Shaping a minibinder against a Vibrio response regulator

A tyrosine just ahead of a short strand was the landmark of the site on this target, a response regulator from Vibrio, possibly represented by only one domain. All structures and effects described here came from a structure prediction model, and real binding may differ.

Target sequence: MSPSFKCLIVDAFPIVRSRLRDTLETLPSVEQVTEAGKIEQALDILKRQSVDLLTLDIKIGNSNGFELLRRARAHGFAGKVLFISSEDYSTYSQLAKESSANGYISKSEEESLIKDAIQSILKGYSLFKLDSHIAHSKQMPLSEREQVVFDYLVQGYSNKQISELLSLSAKTISTYKSRILDKHNASSIIELMNYQSHKPSVPSQYTQIAL

Starting binder, 66 residues: MKYHVTGPFKLRDGGLLVMEPDIDVREIRPHRRENGTLGILLIDDDGEEWPIPSRVVAYEIIEIPD

Backbone model:
Amino acid sequence: MSPSFKCLIVDAFPIVRSRLRDTLETLPSVEQVTEAGKIEQALDILKRQSVDLLTLDIKIGNSNGFELLRRARAHGFAGKVLFISSEDYSTYSQLAKESSANGYISKSEEESLIKDAIQSILKGYSLFKLDSHIAHSKQMPLSEREQVVFDYLVQGYSNKQISELLSLSAKTISTYKSRILDKHNASSIIELMNYQSHKPSVPSQYTQIAL
Amino acid sequence: MKYHVTGPFKLRDGGLLVMEPDIDVREIRPHRRENGTLGILLIDDDGEEWPIPSRVVAYEIIEIPD
């Protein structure tokens, strides 16, 4: 008989948590679903109750999901981990695997595929898509922190905005920016944005100066 | 007869999937998924069912002699 699973959803956005709760509650093997909007809430829950599946975003407000996972493991969490994020598969899937998660999926996937992935992970599968282009890279891949900074840079965020979002000094962001540009053989953020093949939305509150 | 089902597993949209565990399987049968599509169900020596995830389109099966 299948065991009953207790799940914790960690995502900053209530609408995302509500969607994931609905999906999880369609699974007969899921006994309990708990939610957290911030990593400190999630860590408190993990200390107080058993959790068999942790779903988490890479970016959780001003924190990152890799930090949450590392701290949870350090405090004895041994459950399954599924990253569910809007970030790119080809980059973060490998990082999630290296961080000892059990899988990585996109928030943009159809509900039936998200459900299938959750069922597979609970059964004991690990699910990581690897980009064959990454396997041919001659340069060191971006670190977890560098990758998060890269994602903000190509979305058009300024060094100051990134500094505030990640609670890092502007000098630290400038150092990461230099490393990212070097690893891409790029001399400017515009070249990085062209390298991406799409233009992300920029939060209007920070970058909308054309009043 | 026994089978060992292993990767690399290929995805419908390209790329490769790393799936664990590798599974020793006694029986392989088709099954109808909840969404109506045809899938593959692996059955291990204990009778546990392991549906291959729907995003997987290719994998390898190694026959293990009895």

Each candidate carried binder mutations and was compared with the parent sequence, the best design up to that point. Mutations were carried forward only where stated.

1. Pro8Tyr changed the first strand of a binder that had no reliable placement on the target. The predicted effect was positive, and this candidate became the parent sequence. Tyr8 made no consistent target contact, so the benefit may have come from removing proline, which lacks the backbone NH used in strand pairing.

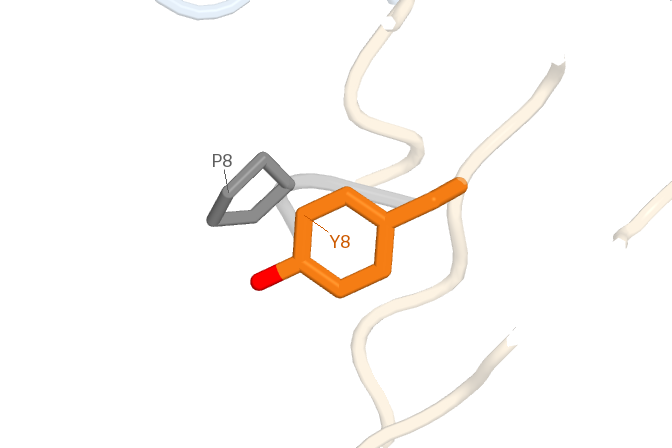
Pro8Tyr, with the old side chain gray and the new one orange; target residues, blue in close-ups, were too distant to draw. Only one of the repeated predictions is pictured each time, with dashes for its possible hydrogen bonds; the text goes by what most predictions agree on, which may be fewer bonds.

2. Leu16Phe/Glu20Lys/Pro53Ala/Arg55Lys altered the second strand and a loop. Binder Leu16 and Glu20 had formed backbone hydrogen bonds with target Leu130 and Ser126, Pro53 had grazed target Ser120, and Arg55 had engaged target Ser112, Leu113 and Asp116. Predicted binding was essentially unchanged. The backbone bonds survived and Ala53 met target Asp116, but packing on Leu130 and the salt bridge to Asp116 disappeared. Gains and losses may have cancelled.

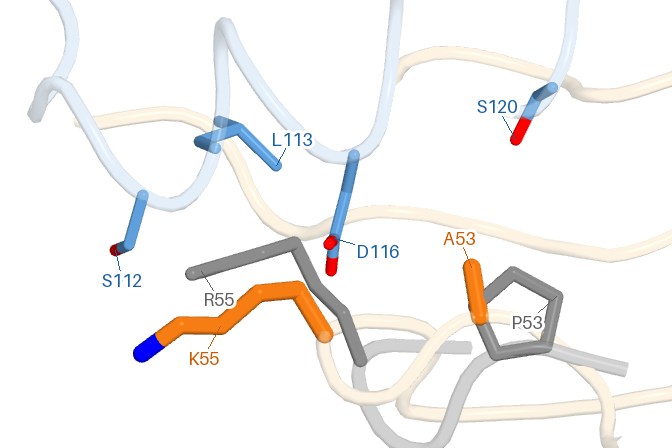
Arg55Lys and Pro53Ala with target Ser112, Leu113, Asp116 and Ser120.

3. Met19Asn replaced a second-strand residue lying against target Ser120, Tyr125 and Leu127. The predicted effect was neutral. In a shifted pose, Asn19 still touched Tyr125 and Leu127 and hydrogen-bonded to target Ser120 and the Ser126 backbone, perhaps compensating for its smaller nonpolar surface.

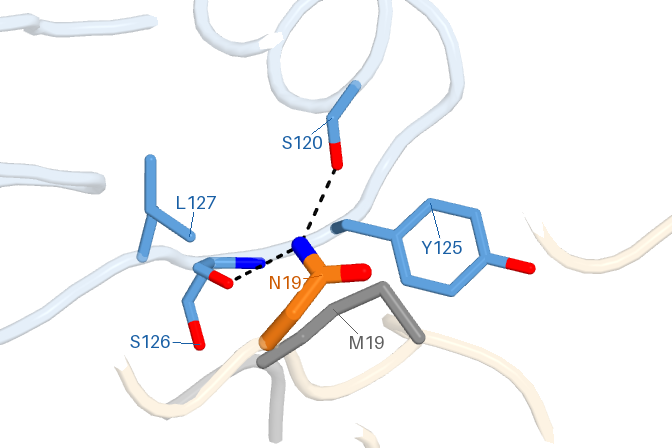
Met19Asn with target Ser120, Tyr125, Ser126 and Leu127.

4. Arg55Phe changed the loop residue that hydrogen-bonded to target Ser112, leaned on Leu113 and formed a salt bridge with Asp116. It was predicted to weaken binding. The binder moved, and Phe55 kept only packing against Asp116. Since lysine had been tolerated here among other mutations, this helical patch probably preferred a positive, hydrogen-bonding partner.

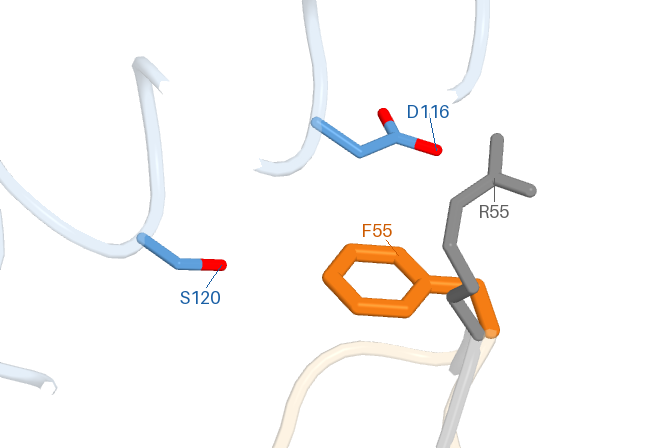
Arg55Phe with target Asp116 and Ser120.

5. Arg12His/Glu20Ile replaced a loop residue hydrogen-bonded to target Ser108 and Glu109, and the strand residue paired with target Ser126. The prediction hardly changed. His12 lost Ser108 but engaged Glu109 more fully, possibly an even trade, while Ile20 preserved the backbone pairing.

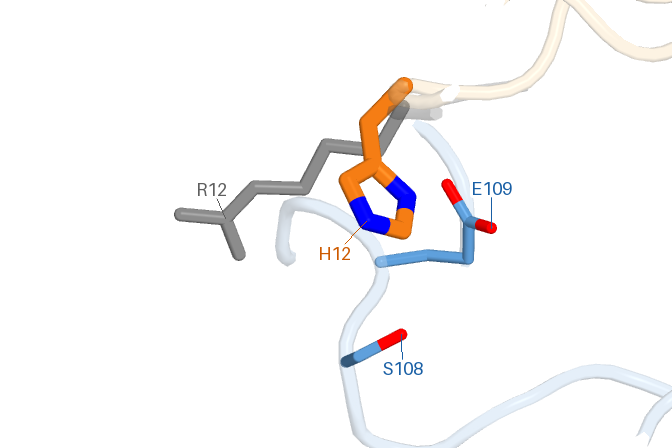
Arg12His with target Ser108 and Glu109.

6. Lys10Tyr/Leu11Phe altered the first strand, where Lys10 had brushed target Leu113 and Leu11 had nestled among target Tyr89, Glu109 and Lys129. The predicted effect was negative. The binder could no longer be placed reliably. A ring may have been too bulky for the leucine's niche, although these two mutations were not tested separately.

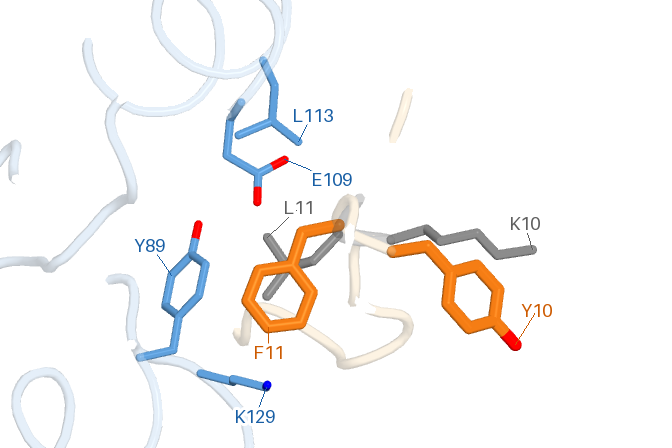
Leu11Phe and Lys10Tyr on the earlier pose, with target Tyr89, Glu109, Leu113 and Lys129.

7. Leu16Gln/Pro21Lys changed two second-strand residues: Leu16 had paired with and rested against target Leu130, and Pro21 had touched target Tyr125. The pair was predicted to strengthen binding greatly and entered the parent sequence. Gln16 kept only the backbone bond, while Lys21 contacted target Gly124 and Tyr125. As the pose shifted, binder Glu49 gained a backbone hydrogen bond to target Lys123, and binder Asp22 lost its bond to Gly124. Removing another strand proline plausibly helped, but neither mutation was isolated.

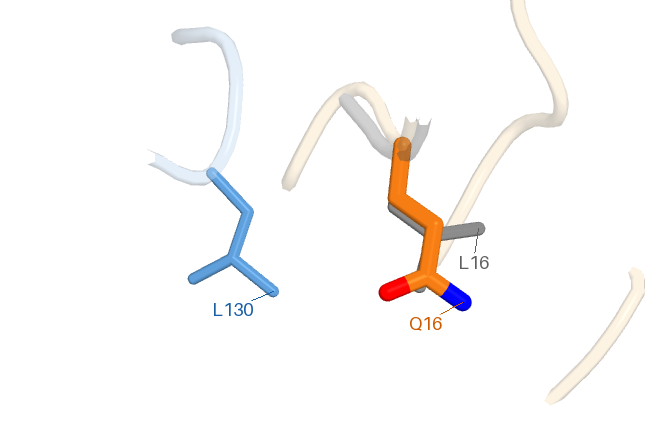
Leu16Gln with target Leu130.

8. Leu11Trp enlarged the side chain held among target Tyr89, Glu109 and Lys129. Its predicted effect was strongly negative. Trp11 lay instead against target Gln139, Met140 and Pro141, and binder Arg12 lost its bonds to the target loop from Ser108 to Glu110. Together with candidate 6, this suggested that the niche could not accommodate an aromatic ring.

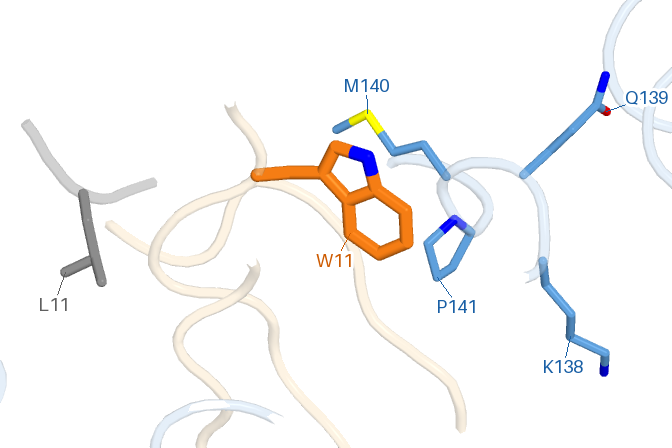
Leu11Trp with target Lys138, Gln139, Met140 and Pro141.

9. Arg12Lys exchanged the residue that hydrogen-bonded to target Ser108 and Glu109 and formed a salt bridge with Glu110. Predicted binding stayed about level. Lys12 reproduced those bonds and lay against all three residues, so either long, positive side chain apparently suited this acidic loop.

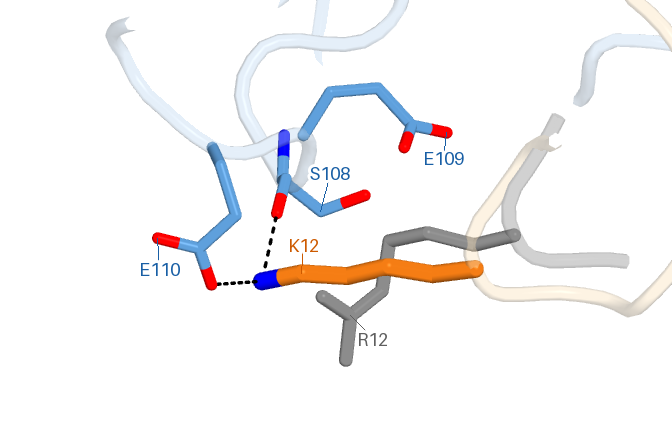
Arg12Lys with target Ser108, Glu109 and Glu110.

10. Leu17Ser shortened a second-strand side chain seated against target Ile105, Leu127 and Phe128. Binding was predicted to weaken. Ser17 reached only Leu127, and binder Met19 lost contact with that same residue. A small polar group probably covered this hydrophobic patch poorly.

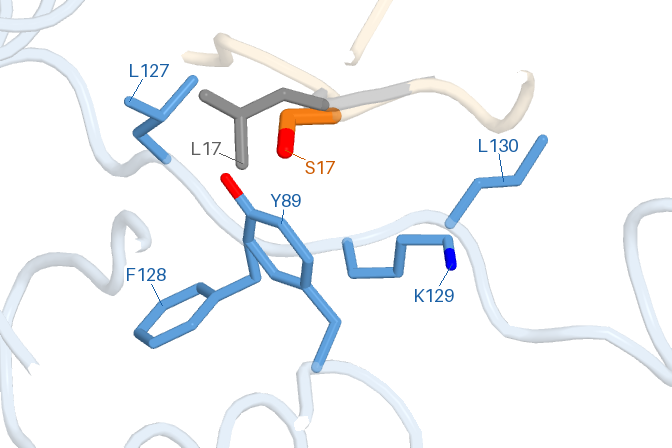
Leu17Ser with target Tyr89 and Leu127 through Leu130.

11. Glu20Arg reversed the charge of the residue whose backbone paired with target Ser126. A large negative effect was predicted. The pairing persisted, but Arg20 sat near the positive target Lys97, and binder Lys21 and Arg55 lost packing on target Gly124 and Ser112, respectively. Charge repulsion may have displaced the binder, at least in this parent sequence.

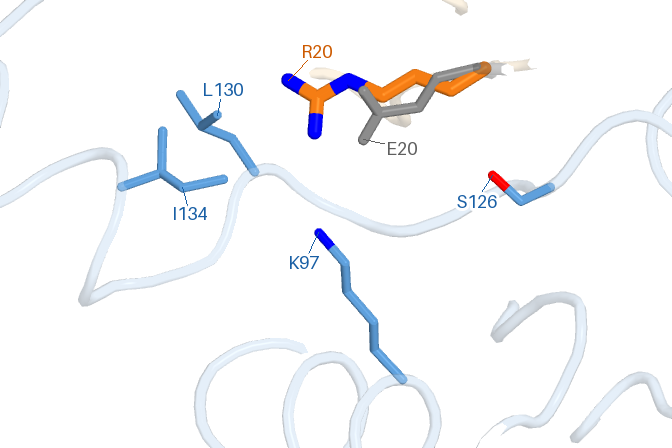
Glu20Arg with target Lys97, Ser126, Leu130 and Ile134.

12. Phe9Asp/Gly15Gln/Glu20Gly/Ile52Phe changed three strand positions and a loop. Phe9 had covered target Leu113, Asp116 and Leu127, Glu20 had paired with target Ser126, and Gly15 and Ile52 had skimmed target Lys129 and Tyr125. The combination was predicted to weaken binding sharply. Gln15 and Phe52 made fuller contacts and Gly20 stayed paired, but Asp9 scarcely reached Leu113. Swapping a ring for an acid near target Asp116 was a plausible cause, as was flexible glycine within a strand.

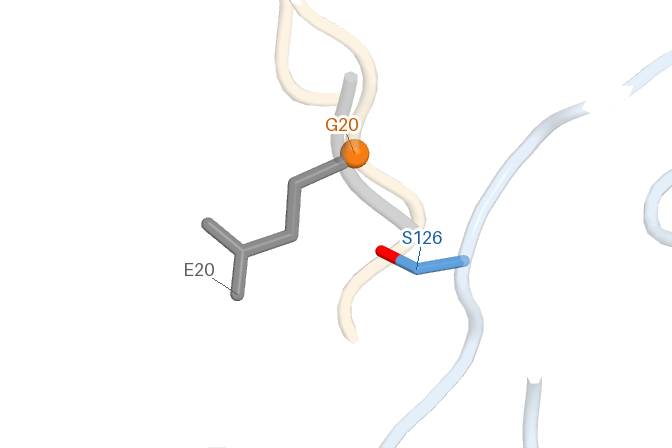
Glu20Gly with target Ser126.

13. Phe9Tyr/Glu48Asn added a hydroxyl to that same ring and replaced a fourth-strand residue salt-bridged to target Lys123. Here the predicted effect was negative. Tyr9 retained target Leu113 and Asp116 but lost Leu127, and Asn48 had no lasting contact. Either loss could have been responsible.

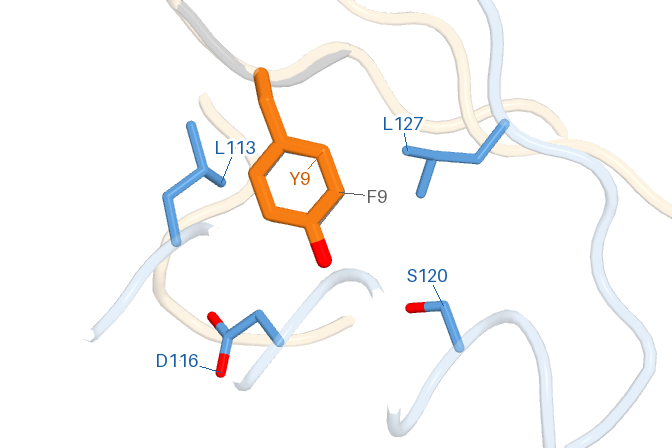
Phe9Tyr with target Leu113, Asp116, Ser120 and Leu127.

14. Arg12Lys/Gln16Leu/Glu20Arg/Trp50Tyr involved Arg12 at the target's acidic loop, Gln16 and Glu20 paired with target Leu130 and Ser126, and fourth-strand Trp50 against target Lys123 and Tyr125. This candidate was predicted to strengthen binding and became the parent sequence. Lys12 and Tyr50 kept their predecessors' partners, Leu16 lay against target Leu130 and Tyr206, and binder Ala58 also reached Tyr206. Arg20 was again near target Lys97, so added packing in the shifted pose may have outweighed any repulsion. No single mutation could be credited.

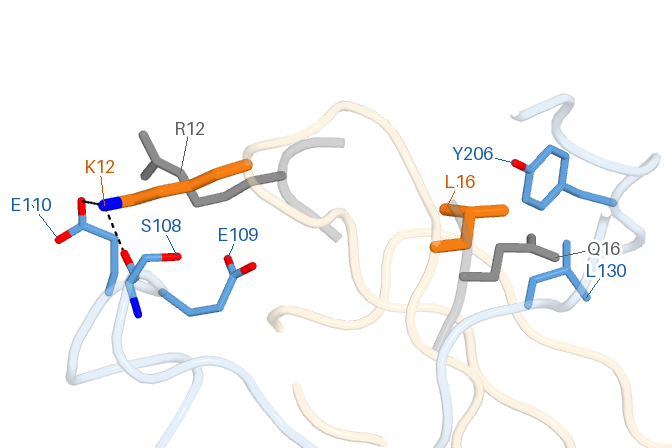
Arg12Lys and Gln16Leu with target Ser108, Glu109, Glu110, Leu130 and Tyr206.

15. Tyr8Trp/Val18Leu/Lys21Arg/Glu49Ala altered four strand residues. Tyr8 had lacked a steady partner, Val18 had paired with target Phe128 and touched Leu130, Lys21 had rested on target Gly124 and Tyr125, and the Glu49 backbone had bonded to target Lys123. The predicted effect was negative. Those contacts persisted, Trp8 reached target Ile190, and Arg21 bonded to the Lys123 backbone. Binder Tyr50 lost target Tyr125, but otherwise the contacts did not explain the decline.

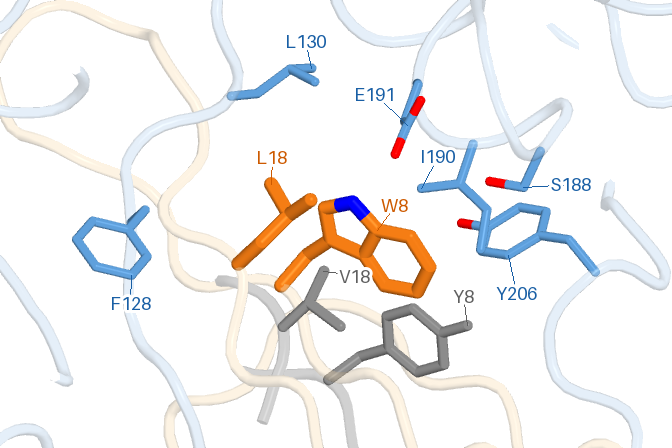
Val18Leu and Tyr8Trp with target residues including Phe128, Leu130, Ile190 and Tyr206.

The best design overall was candidate 14, with a confidently modelled interface and far better predicted binding than the start. Its net mutations were Pro8Tyr/Arg12Lys/Glu20Arg/Pro21Lys/Trp50Tyr, position 16 having returned to leucine.

Final binder: MKYHVTGYFKLKDGGLLVMRKDIDVREIRPHRRENGTLGILLIDDDGEEYPIPSRVVAYEIIEIPD

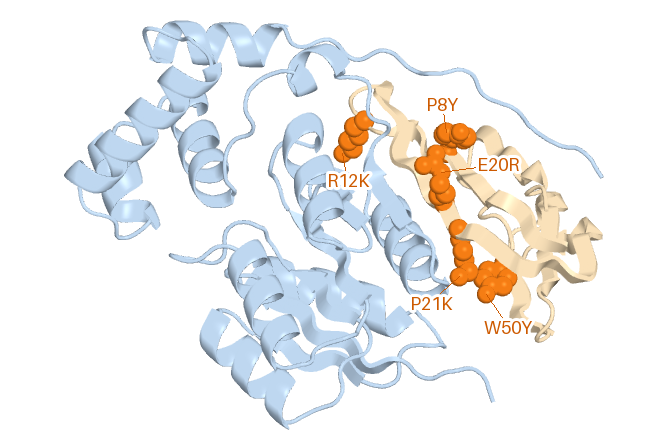
The final complex, with the target pale blue, the binder pale orange and side chains differing from the start as orange spheres.

The predictions favored a binder strand whose backbone at positions 16, 18 and 20 paired with target Leu130, Phe128 and Ser126. Around it they favored hydrophobic binder side chains: Phe9 against target Leu113 and Leu127, a leucine-sized residue at 11, Leu17 on target Ile105, Leu127 and Phe128, and possibly Leu16 reaching target Tyr206. Binder Met19, Lys21 and an aromatic residue at 50 surrounded target Tyr125, with asparagine also tolerated at 19. Complementary charges completed the interface: lysine or arginine at 12 for target Glu110, Asp13 for target Lys129, Glu48 for target Lys123, and Arg55 for target Asp116.

The predictions argued against aromatic rings at binder positions 11 and 55, a small polar residue at 17, and probably strand prolines at 8 and 21 or more polar replacements at 9. Arginine at 20, beside target Lys97, depended on context: it was strongly disfavored alone but accepted alongside other mutations.